User: The target is an HTH marR-type domain-containing protein from an unclassified Rhodococcus.

Target sequence: MTQYTVLLTLSDVPDMSGAQLARSCGVTQQSMAGVLNGLHRKRLIARQQSDTHGRVVLSNITSEGSLVLGRALIDVERVERTLAGSFTPEEHAAFCDFLVRTSAVFTGDALD

Starting nanobody, numbered sequentially: QVQLVESGGGLVQAGDSLRLSCAASGRTFSVHVMGWFRQALGKEREFVAVIGYSGEDTYYTDSVKGRFTISRDNAKNTVYLQMNSLKPEDTAVYYCARRHAFARYGGFGPEDYRYWGQGTQVTVSS

Predicted structure:
């Protein structure tokens, strides 16, 4: 399960719990918790508690997360046009995930 | 919640031009494929046009190619449909739609779209 997949899911559906995201992505809640922690450290998602039921934590993509996701998608599209070919769905997802994981926000360049 | 609001519909004469707008709410507009569909009275909703994330990739149903142009402004969270050389056959309610994040880019059916506007009526008289 990738950081890209979680960002893409949250871009589509706001206010998802860890349990909802785990079900949507077909993984355990423990696996999802690790991914969400990583995204939160990069400020690519925000968390808030819901007071509705047992203080469930809801995740949403941030403006920064949206920019990082959008850049990854556009960069992959540009590479496909340059090569006059298309990535397979697996290659596309892997490349987008690499770009999300290596975003400047995480590597400490955000101070610039 | 995501909201899509179409505007710009109206009654026009055959041969006229009309520009539809779709304002999208939400923080993720620039990462979504957007489309226009239309539904004539008594018919199923049909694909009209689709535009990719950057605005560079566009596709059209055959009956509108050369006459309609889809575009987007990611800074304004808006999708446009410029409709030139309108024909009575273009009479329909036009819907703006946002594709599923995981739908393959080449999908043109309504089942590939998660969020829809309420529609705007375009009527072309002969």
């Amino acid at each position: 399960m990738t950081q890209y997949t979680v960002l893409l899911t949250l871009s589509d559906v706001p206010d998802m719990s860890g349990a909802q995201l785990a079900r949507s992505c077909g993984v355990t809640q423990q696996s999802m918790a690790g991914v969400l922690n990583g995204l939160h450290r990069k400020r690519l998602i925000a968390r808030q508690q819901s007071d509705t039921h047992g203080r469930v934590v809801l995740s949403n993509i941030t403006s920064e997360g949206s920019l990082v996701l959008g850049r990854a998608l556009i960069d992959v599209e540009r590479v496909e046009r340059t090569l006059a070919g298309s990535f397979t769905p697996e290659e596309h997802a892997a490349f987008c995930d690499f770009l999300v994981r290596t975003s400047a926000v995480f590597t400490g360049d955000a101070l610039d | 919640q995501v909201q899509l609001v179409e505007s710009g519909g109206g009654l026009v004469q055959a041969g006229d031009s009309l520009r539809l707008s779709c304002a999208a709410s939400g923080r993720t507009f620039s990462v979504h494929v957007m489309g226009w569909f239309r539904q004539a009275l008594g018919k199923e909703r049909e694909f009209v046009a689709v535009i990719g994330y950057s605005g560079e990739d566009t596709y059209y149903t055959d009956s509108v190619k050369g006459r309609f142009t889809i575009s987007r402004d990611n800074a304004k969270n808006t999708v446009y449909l410029q409709m030139n050389s309108l024909k009575p056959e273009d009479t329909a309610v036009y819907y703006c739609a946002r594709r599923h994040a995981f739908a393959r880019y080449g999908g043109f059916g309504p089942e590939d779209y998660r969020y829809w506007g309420q529609g705007t009526q375009v009527t072309v008289s002969s």

Expert: All structures and outcomes here are model predictions, untested by experiment.

User: True or false: T28Y with H32P strengthens binding.

Expert: False; predicted binding gets weaker, so both swaps are dropped. In the nanobody's CDR1, Thr28 and His32 pack against target Ser11 and hydrogen-bond to its backbone. The variant cannot be placed reliably, perhaps because tyrosine is bulky and proline cannot donate a hydrogen bond.

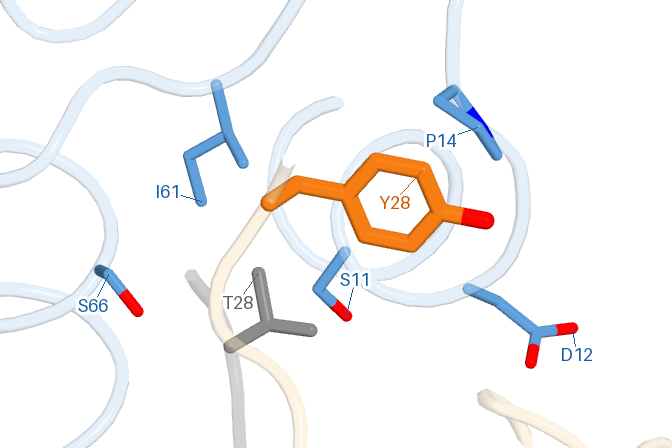
T28Y overlaid on the parent's pose near target Ser11 and Asp12, with the old side chain gray, the new orange and target residues blue. Throughout, dashed lines are the polar contacts of just the one model drawn; the description keeps to bonds found in a majority of the models.

User: Is binding gained or reduced with E56G and R98K?

Expert: Reduced, in the prediction. Glu56 in CDR2 forms a salt bridge with target Arg81, while Arg98 in CDR3 forms one with target Asp12 and hydrogen-bonds to the nearby backbone. The new pose is uncertain, but glycine removes a charge and lysine offers fewer hydrogen bonds.

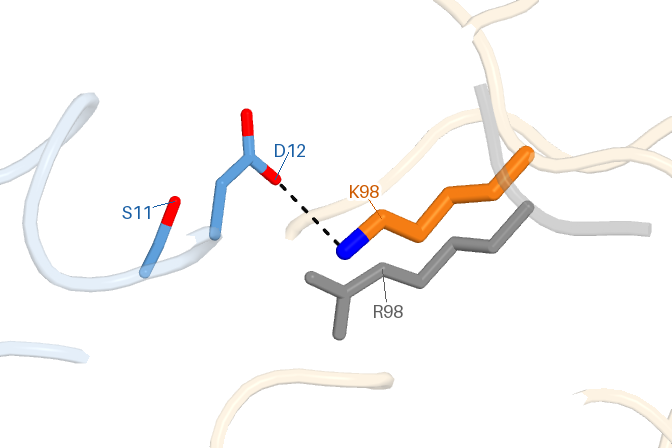
R98K beside target Ser11 and Asp12.

User: Is it correct that the H100W variant outperforms the parent sequence?

Expert: Incorrect; predicted performance is on par, and the parent stays. His100 in CDR3 only grazes target Asp12, and tryptophan's contacts are uncertain.

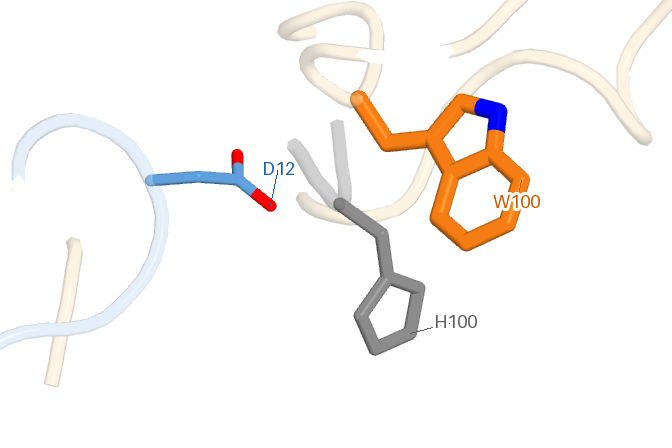
H100W near target Asp12.

User: True or false: Y53W, R98Y, H100F and R114S together strengthen binding.

Expert: False; modelled binding weakens, with no dependable pose. In the parent, Tyr53 in CDR2 rests on target Leu73, and CDR3's Arg98 and Arg114 pair with target Asp12. Removing both charges may hurt, though no swap is isolated.

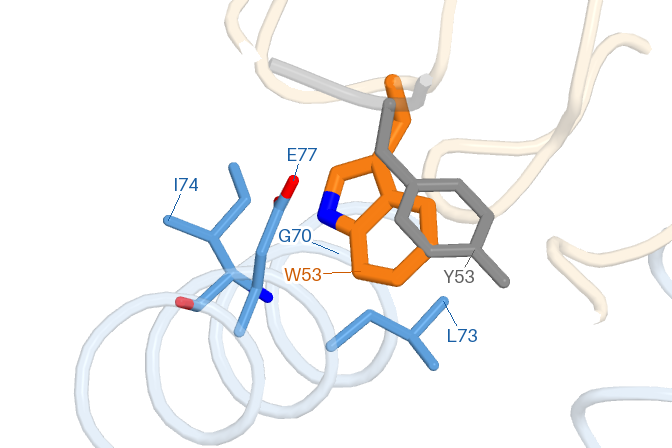
Y53W overlaid on the parent's pose near target Leu73, Ile74 and Glu77.

User: Is binding gained or reduced with H100S?

Expert: Neither; it is predicted to be about unchanged, and the parent stays. Serine's contacts are unresolved, but similar results with small and large side chains suggest that this position contributes little.

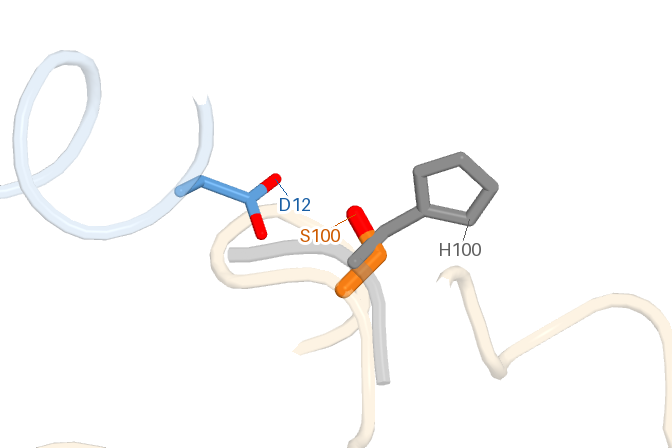
H100S near target Asp12.

User: Does the H32N, R114H variant outperform the parent sequence?

Expert: No; it is predicted to underperform. The swaps alter His32's hydrogen bond to target Ser11 and remove the charge Arg114 offers target Asp12. Without a trustworthy pose, the cause stays open.

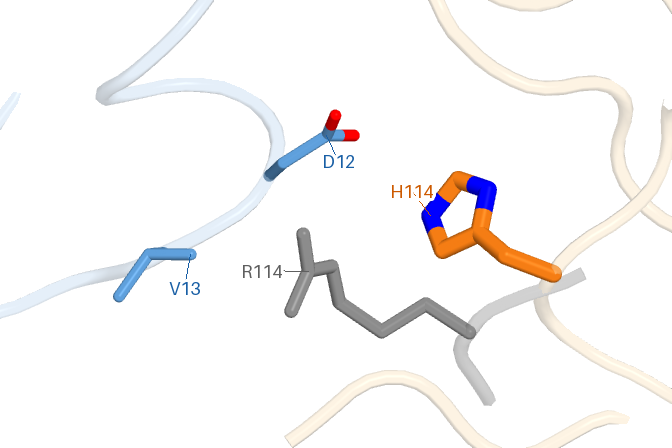
R114H beside target Asp12 and Val13.

User: True or false: Y105L with R114A strengthens binding.

Expert: False; computed binding is essentially unchanged, so neither is kept. CDR3 position 105 makes no lasting contact either way. Ala114 gives up the salt bridge to target Asp12, suggesting that it is dispensable. Elsewhere, nanobody Asp57 gains packing on target Glu77, while Arg27 and Arg98 lose hydrogen bonds to target Ser66 and Ser11, respectively.

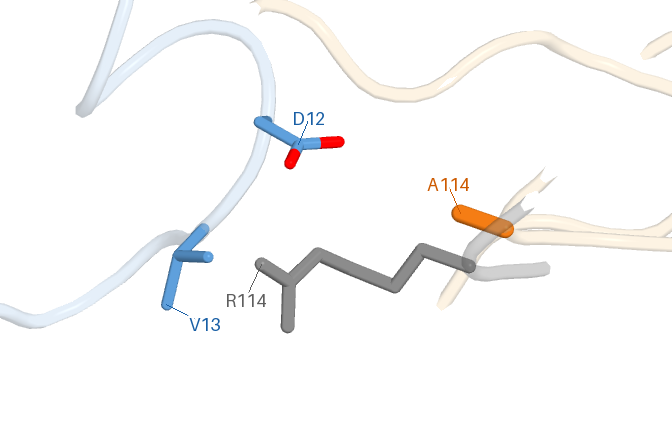
R114A beside target Asp12 and Val13.

User: Is binding gained or reduced with H100R and Y105R?

Expert: Gained, by prediction, and this becomes the parent sequence. Unlike tyrosine, Arg105 reaches the target, forming a salt bridge with Glu80 and packing on His92. Arg100 holds no steady contact, so the long, positive Arg105 is the likelier contributor. Nanobody Thr28 loses its hydrogen bond to target Ser11.

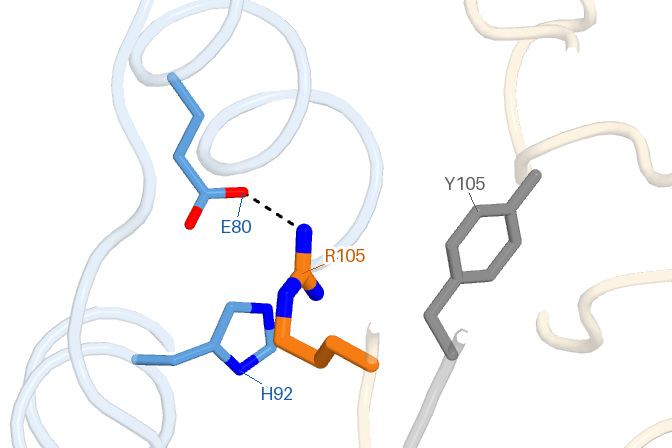
Y105R with target Glu80 and His92.

User: Is it correct that V31I with Y53G outperforms the parent sequence?

Expert: Incorrect; it underperforms in the model. Ile31 in CDR1 keeps valine's packing on target Leu69 and adds Leu73. However, Gly53 loses tyrosine's packing on Leu73 and its backbone hydrogen bond to target Glu77, which probably outweighs that addition.

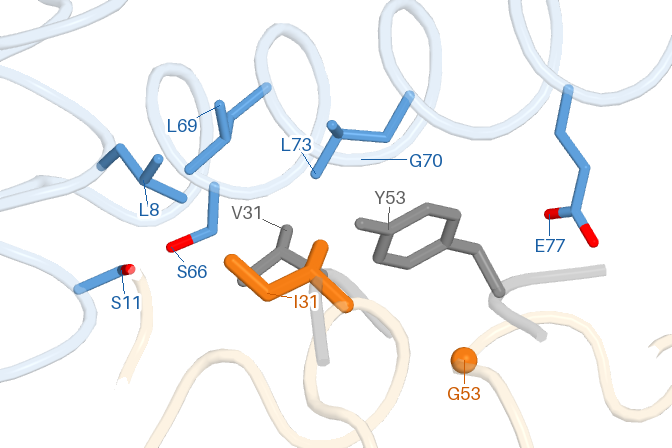
V31I and Y53G near target Leu69, Leu73 and Glu77.

User: True or false: D57E with A101L strengthens binding.

Expert: False; predicted binding is much weaker, and the pose is unclear. Asp57 in CDR2 pairs with target Arg81 but sits against the like-charged Glu77, and glutamate keeps that charge. Ala101 in CDR3 nestles against target Leu8 and Asp12, where leucine may not fit.

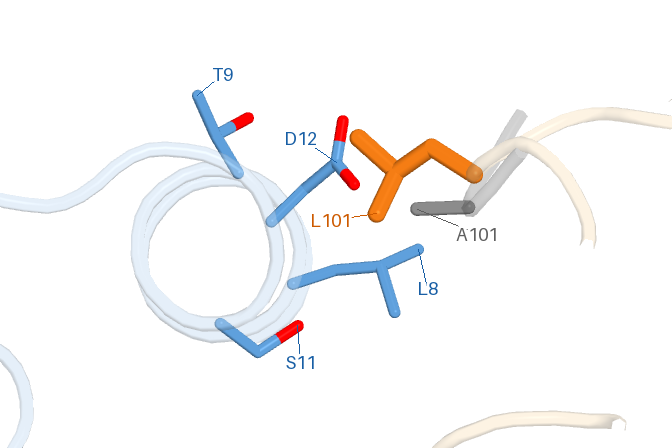
A101L near target Leu8 and Asp12.

User: Is binding gained or reduced with R27E, T28I, V31I and S54R?

Expert: Sharply reduced, the model predicts, with no settled pose. In the parent's CDR1, Arg27 hydrogen-bonds to target Ser63, and Thr28 and Val31 touch target Ser11 and Leu69. Ser54 in CDR2 packs on target Ile74 and hydrogen-bonds to Glu77. Charge reversal or crowding could be responsible.

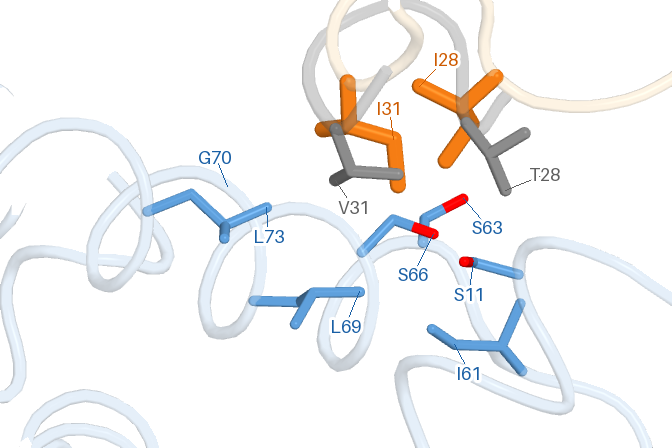
V31I and T28I near target Ser11, Ser66 and Leu69.

User: Does D57S with R105L outperform the parent sequence?

Expert: No; it is predicted to underperform badly, and its placement is unreliable. Serine removes Asp57's repulsion with target Glu77 but also its salt bridge to Arg81. Leucine cannot replace Arg105's salt bridge to target Glu80. Losing both bridges may be too costly.

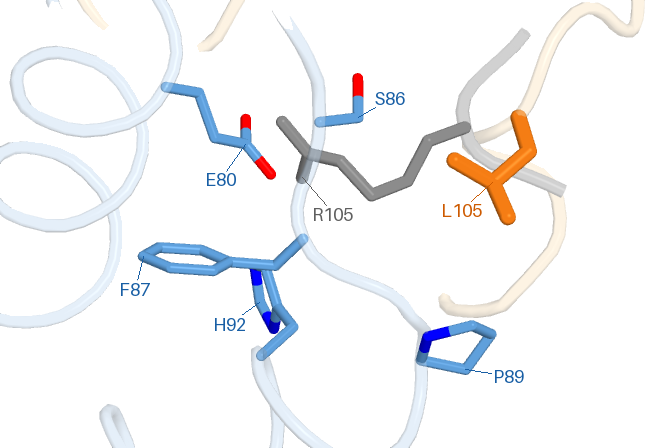
R105L near target Glu80 and His92.

User: True or false: G52H strengthens binding.

Expert: True, predicted binding improves, and the swap is kept. Gly52 in CDR2 scarcely reaches target Glu77, whereas histidine packs against it and forms a hydrogen bond, apparently giving that acid a useful partner. Nanobody Tyr53 also gains packing on target Ile74.

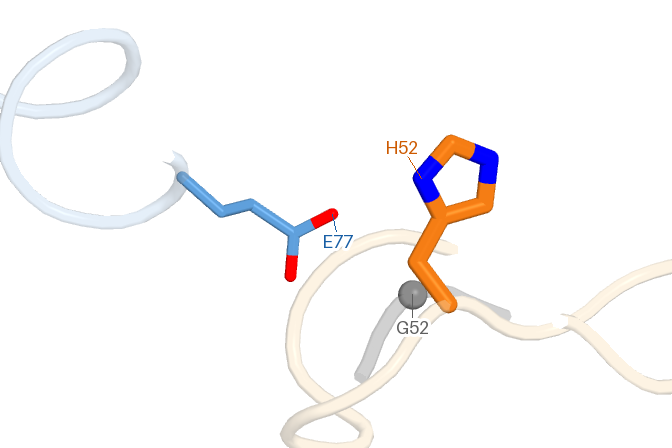
G52H beside target Glu77.

User: Is binding gained or reduced with Y53W and D57S?

Expert: Gained, in the prediction, and both are carried forward. Tyr53 lay on target Leu73 and Ile74; Trp53 covers Leu73 and Glu77, with a backbone hydrogen bond to Glu77. Ser57 gives up the bridge to target Arg81 but replaces repulsion at Glu77 with hydrogen bonds, while nanobody His52 loses its contacts there. Both swaps appeared in weaker variants, so their context seems to matter.

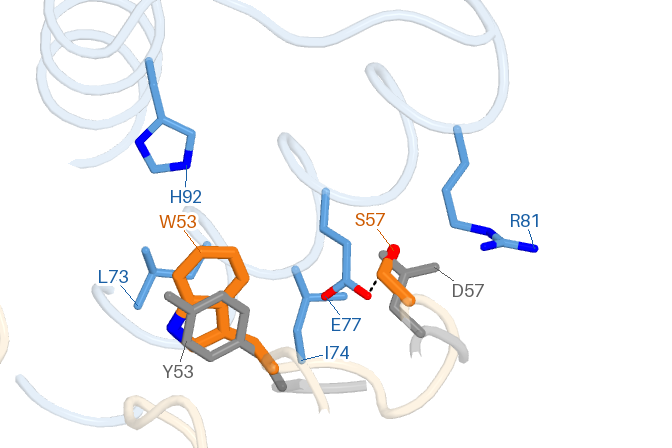
Y53W and D57S near target Leu73, Glu77 and Arg81.

User: Is it correct that T28V, S57R, R98I and A101G together outperform the parent sequence?

Expert: Incorrect; modelled binding is far weaker, with no clear pose. The swaps put at risk Ser57's hydrogen bonds to target Glu77, Arg98's bridge to target Asp12, and the packing of Thr28 and Ala101 on target Ser11 and Leu8. Their effects cannot be separated.

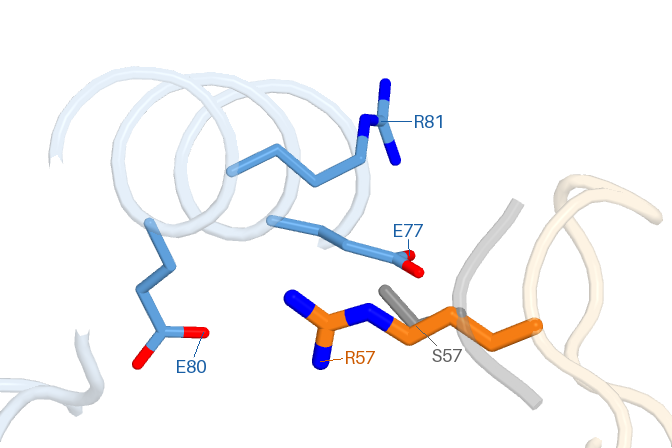
S57R near target Glu77, Glu80 and Arg81.

User: True or false: R27K with R98F strengthens binding.

Expert: False; expected binding falls steeply, and the pose is doubtful. Arg27 now bonds to target Ser66 through its own backbone, which lysine could preserve. Phenylalanine cannot reproduce Arg98's salt bridge to target Asp12, making it the likelier cause.

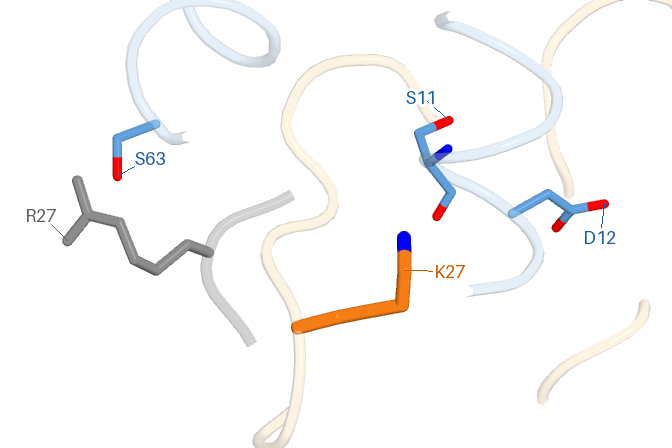
R27K overlaid on the parent's pose near target Ser11, Asp12 and Ser63.

User: Is binding gained or reduced with R100N, F102R, R104S and R114H?

Expert: Gained, by prediction, and these CDR3 swaps are all kept. Arg102 retains phenylalanine's packing on target Thr5, Leu8 and Thr9, adding a hydrogen bond to Thr9 and a backbone one to Asp12. Nanobody Arg105 also gains a hydrogen bond to target Phe87's backbone. Position 100 still only brushes Asp12, and 104 remains out of steady contact.

His114 loses the bridge to Asp12, nanobody His32 and Arg98 lose hydrogen bonds to the target backbone, and Ala101 stops packing on Asp12. The new polar contacts plausibly compensate, though no single swap can be credited.

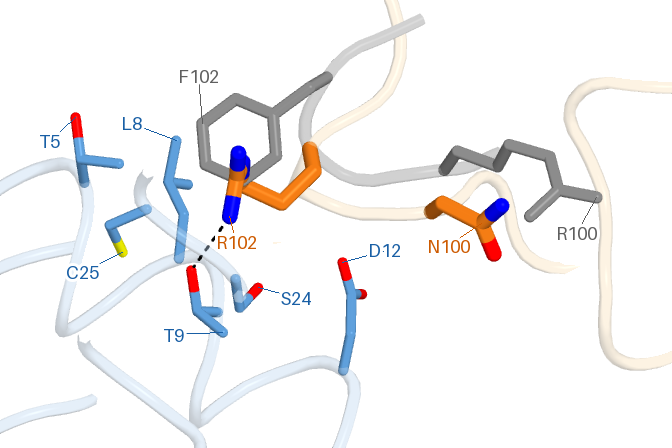
F102R and R100N near target Thr5, Leu8, Thr9 and Asp12.

User: Which design is best overall?

Expert: That last variant, which has a confidently modelled interface and is predicted to bind far better than the start. It carries G52H, Y53W, D57S, H100N, F102R, R104S, Y105R and R114H.

Final sequence: QVQLVESGGGLVQAGDSLRLSCAASGRTFSVHVMGWFRQALGKEREFVAVIHWSGESTYYTDSVKGRFTISRDNAKNTVYLQMNSLKPEDTAVYYCARRNARASRGGFGPEDYHYWGQGTQVTVSS

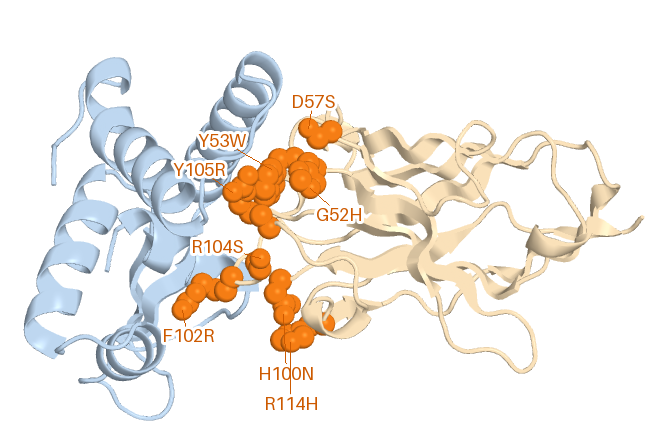
The final complex, with the target pale blue, the nanobody pale orange and side chains changed from the start as orange spheres.

User: What does this target want from a binder?

Expert: The predictions favor a CDR2 fitted to the target's helical stretch from Leu73 to Arg81: an aromatic at 53 over Leu73, small hydrogen-bonding serines at 54 and 57 for Glu77, and glutamate at 56 for Arg78 and Arg81. In CDR3, they favor a small residue at 101 against target Leu8, and arginines at 102 for target Thr9 and at 105 for target Glu80 and His92. CDR1 adds packing on target Ser11, Ser66 and Leu69.

Nanobody positions 100 and 114 look tolerant. The predictions argue against stripping the ring from 53, the charge from 105 or the arginine from 98, even though Arg98 is not among the final contacts. Those warnings remain inferences, since each comes from variants with several swaps.